# Reading a minibinder's interface with a Paenibacillus HPt domain

The binder covers a helical surface of an HPt domain-containing protein from Paenibacillus, where nonpolar side chains lie among polar and charged ones. Its 64 residues form two helices joined by a loop. All structures and binding effects here are computed, and none of these binders has been made or assayed.

Target sequence: MGKARWFAVMSEERYRRILESTKSLFLEELRVKSADIADTIERWRLGSVADDRLVDHLYRQTHTLKGVALTVGFADVHDIADAVSEFKHRHEESPLPKEELDRLAERAMKLEIYR

Starting binder: SLSEEELEEIEREADEYVEILKPIYLEALAALGGAADREPSAADVALYARSMKKFLVRNLKRQA

In silico complex, binder last:
């Protein structure tokens, strides 16, 4: 096998494997984070988690997913993470009322389909 | 466990893949904006690079 042909074959396979393995790792993390988010929301509704802690936790869990989600083809996850980011920034300006915190929780709970 | 040299190679390889995958991210981001003339922000690109590198480093460590 010629050296140039060997490198060309390796490059194509490596690219495909990296994209596929990145998607697989993203889905593993998505499953874990979606379960954690659902648990946090349930505890918040029961009074065990403060409003600020809910907002901060949901932001932290979704923010790392936002950067990768589009690349691996999960626009729905990206949109949810983006919405959570907007709620977080609004909450920093002025504490969100209960109705808006319910909307945040409702939006983030849509990730539960990935549990 | 991985040597310092192996970890440095993984970091360098991850940086290369971040750049290789970046056009896919940018195309997907533009598609969300439709025909809007919004350009990706520096913050969007920075988030992509940090987040993608974390996934790539973990992936490469699994293969090591």
């Amino acid at each position: 096998m010629g050296k140039a042909r060997w490198f060309a074959v390796m490059s194509e396979e490596r690219y495909r494997r990296i994209l596929e393995s990145t998607k697989s790792l993203f889905l593993e993390e998505l499953r874990v984070k979606s379960a954690d988010i659902a648990d946090t929301i349930e505890r918040w509704r029961l009074g065990s988690v403060a409003d600020d802690r809910l907002v901060d936790h949901l932001y932290r869990q979704t923010h790392t997913l936002k950067g990768v989600a589009l690349t691996v083809g999960f626009a729905d996850v990206h949109d949810i993470a983006d919405a959570v980011s907007e709620f977080k920034h609004r909450h920093e300006e002025s504490p969100l009322p209960k109705e808006e915190l319910d909307r945040l929780a409702e939006r983030a709970m849509k990730l539960e389909i990935y549990r | 466990s991985l040597s310092e040299e192996e970890l440095e190679e993984i970091e360098r390889e991850a940086d290369e893949y971040v750049e290789i995958l970046k056009p896919i991210y940018l195309e997907a981001l533009a598609a969300l904006g439709g025909a809007a003339d919004r350009e990706p922000s520096a913050a969007d690109v920075a988030l992509y690079a940090r987040s993608m590198k974390k996934f790539l480093v973990r992936n490469l460590k699994r293969q090591a």

Each round applies swaps to the incumbent, the best binder so far.

## Round 1: Y to R at position 48

What does a positive charge here on helix 2 do?

Prediction: Modelled binding is about unchanged. Y48 only grazes the target's G67 and T71, whereas R48 lies against G67 and hydrogen-bonds to its backbone. However, the binder shifts, and its L47 leaves the target's H63, K66 and G67. Gains and losses may cancel, and the starting design stays.

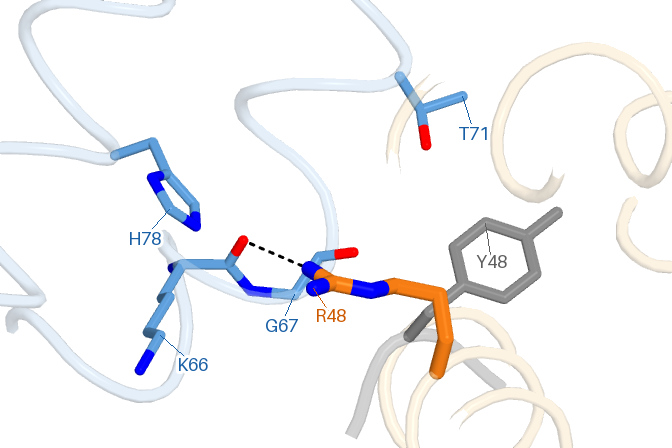
Y to R at position 48, with the old side chain gray, the new one orange and target residues K66, G67, T71 and H78 blue. In every panel, a dashed line is a polar contact in that particular model; the text counts only contacts that most of the models share.

## Round 2: Y to F at position 17

Does this hydroxyl on helix 1 matter?

Prediction: The modelled interface holds level. F17 gives up the hydrogen bond to the target's R14 but still rests against R14 and I18, suggesting that the bond adds little. The incumbent keeps Y17.

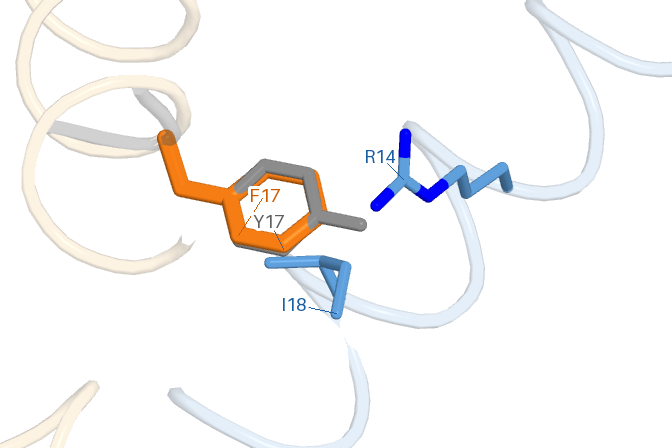
Y to F at position 17, beside target R14 and I18.

## Round 3: K to S at position 54

What follows from shortening this helix 2 residue?

Prediction: The binder is expected to bind about as well, and the swap is not kept. Neither side chain touches the target consistently. The binder's N59 and R62 lose polar links to the target's S21 and E28, apparently at little cost.

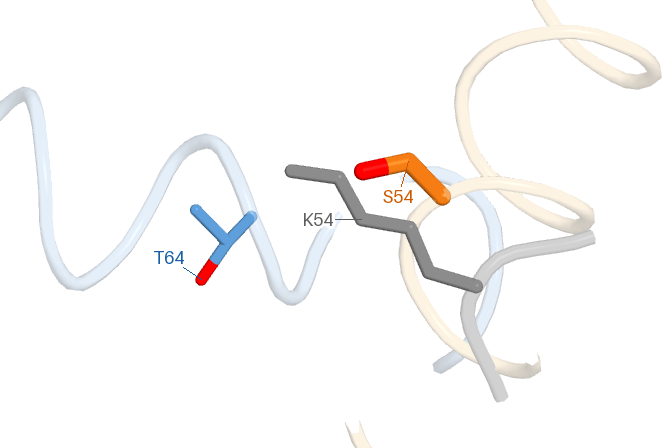
K to S at position 54, near target T64.

## Round 4: L to R at position 32, S to G at 41, L to D at 47, S to T at 51

How do these swaps across both helices and the loop fare?

Prediction: The variant is predicted to bind worse and is dropped. R32 and D47 form salt bridges with the target's D79 and K66. But position 32 leaves the target's H78, position 47 loses its packing against H63 and G67, and T51 only brushes G67, where serine sat snugly. Position 41 stays out of contact. The new charge pairs may not repay the lost packing, though no swap is isolated.

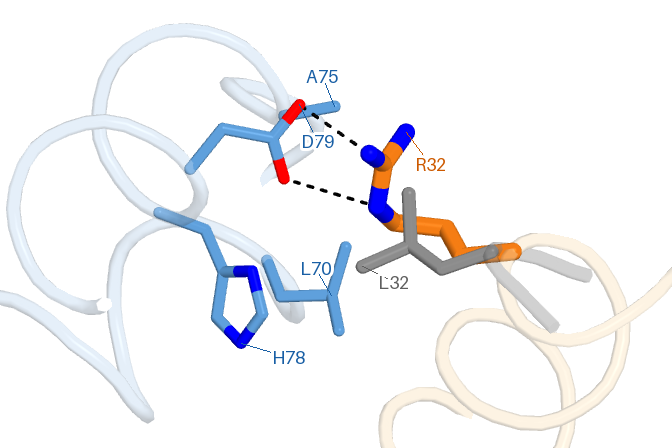
L to R at position 32, with target L70, A75, H78 and D79.

## Round 5: M to N at position 52

What happens when this helix 2 side chain turns polar?

Prediction: The modelled interface deteriorates sharply, so M52 stays. Methionine packs against the target's T22, V68 and T71. Asparagine keeps V68 and hydrogen-bonds to T71 and the G67 backbone, but misses T22. Those bonds probably cannot repay the cost of stripping water from an amide in this largely nonpolar site.

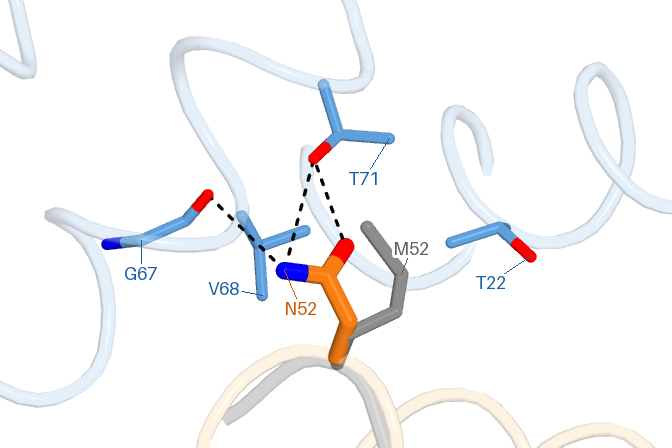
M to N at position 52, among target T22, G67, V68 and T71.

## Round 6: E to A at position 13, Y to E at 25, Y to W at 48, N to G at 59

What comes of changing two residues on each helix?

Prediction: The set is predicted to diminish binding and is discarded. A13 loses the salt bridge to the target's R14, E25 abandons L70, and G59 scarcely reaches S21 and L25, which asparagine engaged. W48 gains a hydrogen bond to the target's T71, but the binder shifts and its A28 also leaves L70. Any of these changes could contribute.

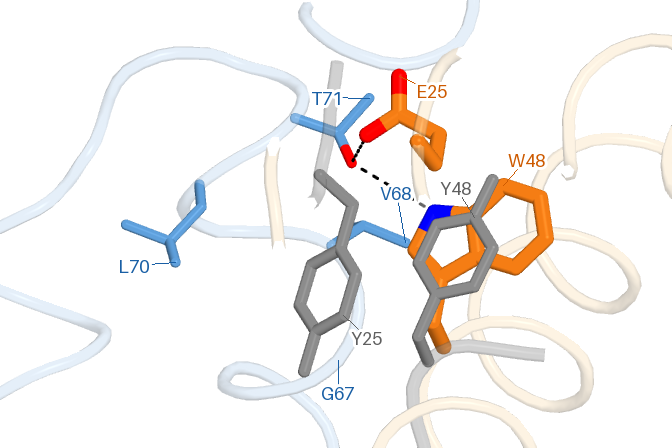
Y to E at position 25 and Y to W at 48, with target G67, V68, L70 and T71.

## Round 7: Y to Q at position 17, L to F at 47, S to F at 51, F to R at 55

How does the target respond to relocating these aromatic rings?

Prediction: The design is predicted to bind far worse and is not kept. No reliable bound arrangement emerges, so only the old contacts offer clues. F51 may crowd the target's G67, and R55 puts a charge where phenylalanine met L25, F26 and V68. The other swaps may also contribute.

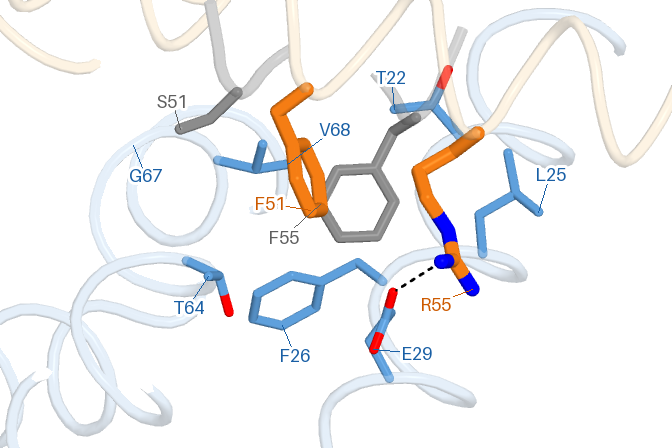
F to R at position 55 and S to F at 51, with target L25, F26, G67 and V68.

## Round 8: A to Q at position 35, A to R at 36, Y to R at 48, F to L at 55

What results from pairing loop swaps with helix 2 swaps?

Prediction: The modelled interface improves, and all four swaps enter the incumbent. L55 retains the target's L25, F26 and V68 while trading E29 for T22, and the binder's D44 gains a salt bridge to the target's K66. The loop residues make no lasting contact, and R48, neutral alone in round 1, only skims the surface. A better-fitting leucine is plausible, but the credit belongs to the set.

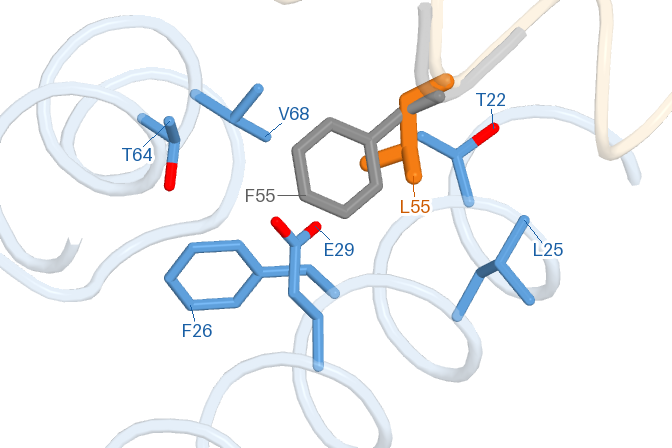
F to L at position 55, among target T22, L25, F26, E29 and V68.

## Round 9: I to L at position 24

Does side-chain branching matter here on helix 1?

Prediction: Computed binding barely moves. The residue exchanges the target's T71 for L19, seemingly an even trade in packing. I24 stays.

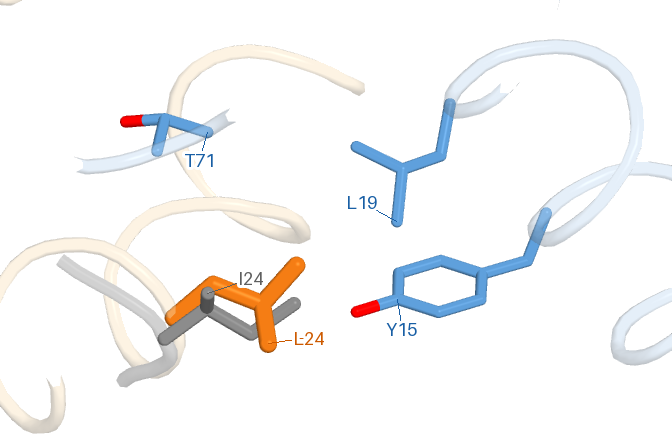
I to L at position 24, near target Y15, L19 and T71.

## Round 10: E to D at position 13, L to F at 29, R to I at 48, L to D at 55

How does this reshuffling of size and charge fare?

Prediction: The modelled interface deteriorates severely, with no dependable placement, and the incumbent stands. D55 would bring a carboxylate against the target's nonpolar L25, F26 and V68, close to acidic E29. That is a likely cause, although the swaps also alter the binder's partners for the target's R14 and L70.

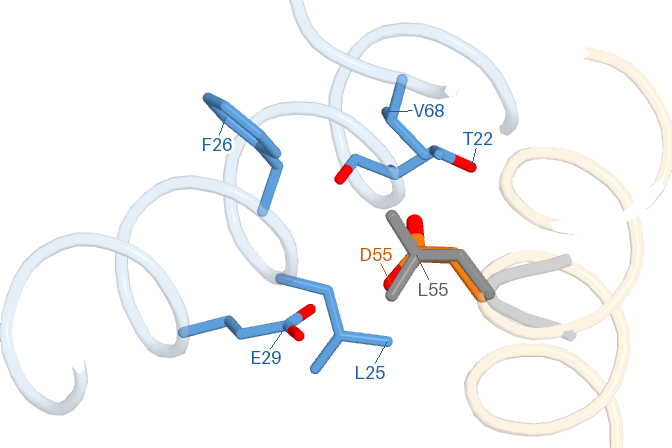
L to D at position 55, overlaid on the earlier design's pose with target L25, F26, E29 and V68.

## Round 11: L to F at position 56

What does a ring do here on helix 2?

Prediction: It is predicted to diminish binding greatly, so L56 remains. Leucine lightly touches the target's I18 and T22, while phenylalanine presses against T22. Helix 1 contacts rearrange: E13 and Y17 lose their polar links to the target's R14, which pairs with the binder's E16 instead, and Y25 leaves the target's L70. The added bulk may disturb how the helices sit.

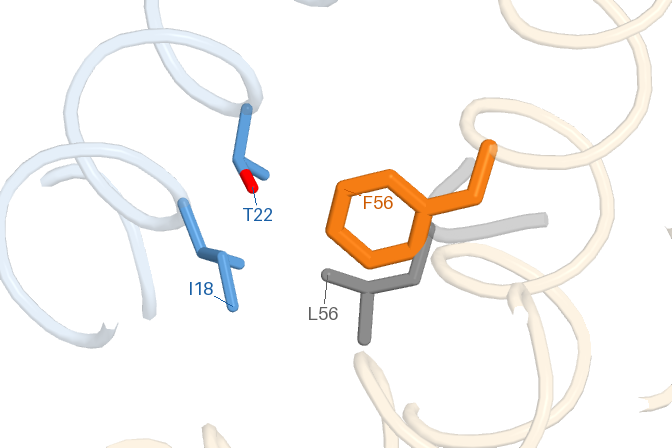
L to F at position 56, beside target I18 and T22.

## Round 12: Y to M at position 17, A to I at 28, S to W at 51, N to Q at 59

What is the effect of these mostly larger residues?

Prediction: The variant is predicted to bind much worse, lacks a credible docked position and is set aside. A28 and S51 lay against the target's L70 and G67, so their replacements may not fit. Hydrogen bonds from positions 17 and 59 are also at risk, leaving the cause unresolved.

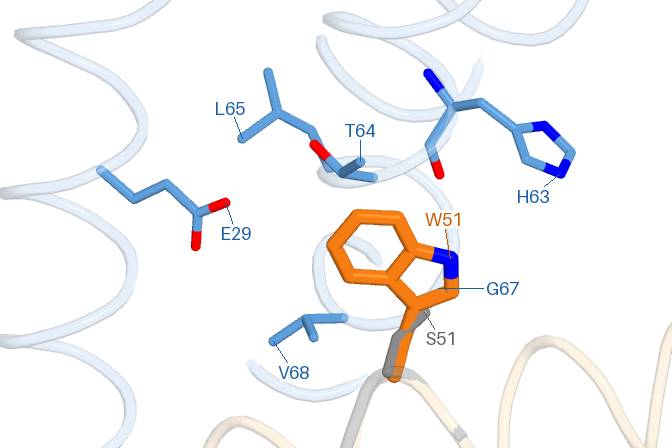
S to W at position 51, overlaid on the earlier design's pose with target H63, T64, G67 and V68.

## Round 13: Y to F at position 17

How does this swap behave in the current incumbent?

Prediction: Modelled binding again stays much the same. F17 loses the hydrogen bond to the target's R14 but nestles against R14, Y15 and I18. The ring appears sufficient, though the incumbent retains tyrosine.

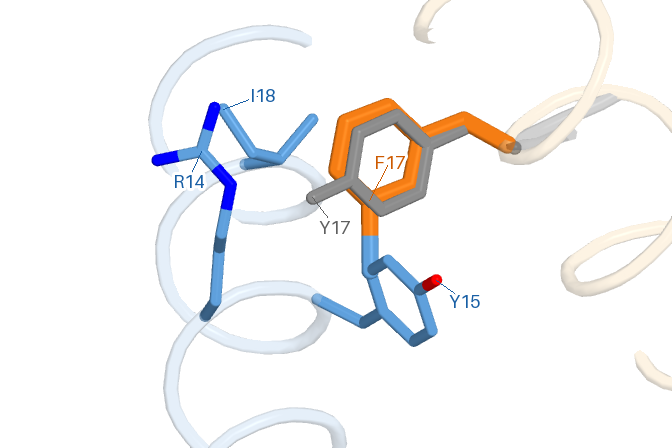
Y to F at position 17, with target R14, Y15 and I18.

## Round 14: L to H at position 32, L to K at 47, R to H at 58, R to M at 62

What follows from replacing these leucines and arginines?

Prediction: Together the swaps are predicted to diminish binding drastically and are dropped. No trustworthy complex forms. The leucines covered the target's L70, A75, H78 and the area around K66, which could repel K47. The arginines paired with the target's E29 and E28. These possible costs cannot be separated.

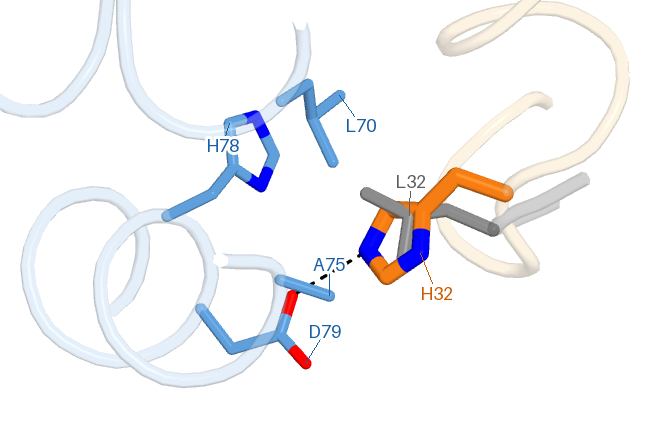
L to H at position 32, with target L70, A75, H78 and D79.

## Round 15: N to V at position 59

What happens when this helix 2 amide turns nonpolar?

Prediction: The swap is predicted to boost binding and joins the incumbent. N59 hydrogen-bonded to the target's S21, T22 and I18 backbone. V59 instead packs against I18, S21, T22 and L25, and the binder's Y17 loses its bond to the target's R14. Compact nonpolar contact apparently suits this patch better than hydrogen bonds that compete with water.

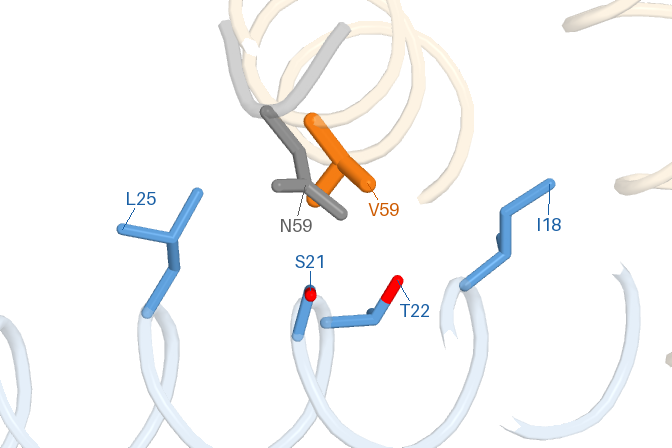
N to V at position 59, among target I18, S21, T22 and L25.

## Round 16: E to I at position 13, Y to A at 25, L to R at 47, R to Y at 62

How do these swaps on both helices play out?

Prediction: The design is predicted to bind far worse, with no convincing bound position, and is not adopted. I13 cannot form a salt bridge with the target's R14, A25 offers L70 less surface, and R47 would face positive K66. R62 had little contact to lose. No single cause is established.

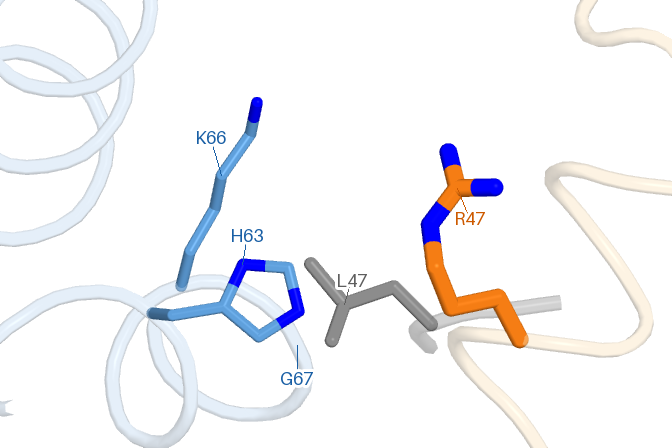
L to R at position 47, near target H63, K66 and G67.

## What this target wants

The best design combines round 8's four swaps with N to V at position 59 and is predicted to bind better than the start.

Final binder: SLSEEELEEIEREADEYVEILKPIYLEALAALGGQRDREPSAADVALRARSMKKLLVRVLKRQA

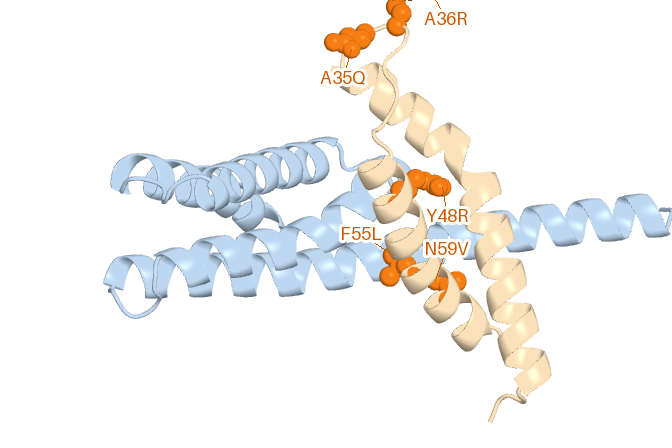
The final complex, with the target pale blue, the binder pale orange and changed side chains as orange spheres.

The predictions favor a nonpolar core on the binder's helix 2: methionine at 52 against the target's V68 and T71, leucine at 55 against T22, L25, F26 and V68, and valine at 59 against I18, S21, T22 and L25. On helix 1, either tyrosine or phenylalanine serves at 17, and either isoleucine or leucine at 24. The binder's Y25, A28, L29 and L32 cover the target's L70, while binder residues E13, D44 and R58 pair with target residues R14, K66 and E29.

The clearest predicted penalties come from asparagine at 52 and phenylalanine at 56. Combined swaps suggest, less firmly, keeping leucine at 47, staying small at 51 and avoiding charge at 55. Throughout, the models give little reason to trade snug packing for extra hydrogen bonds or salt bridges.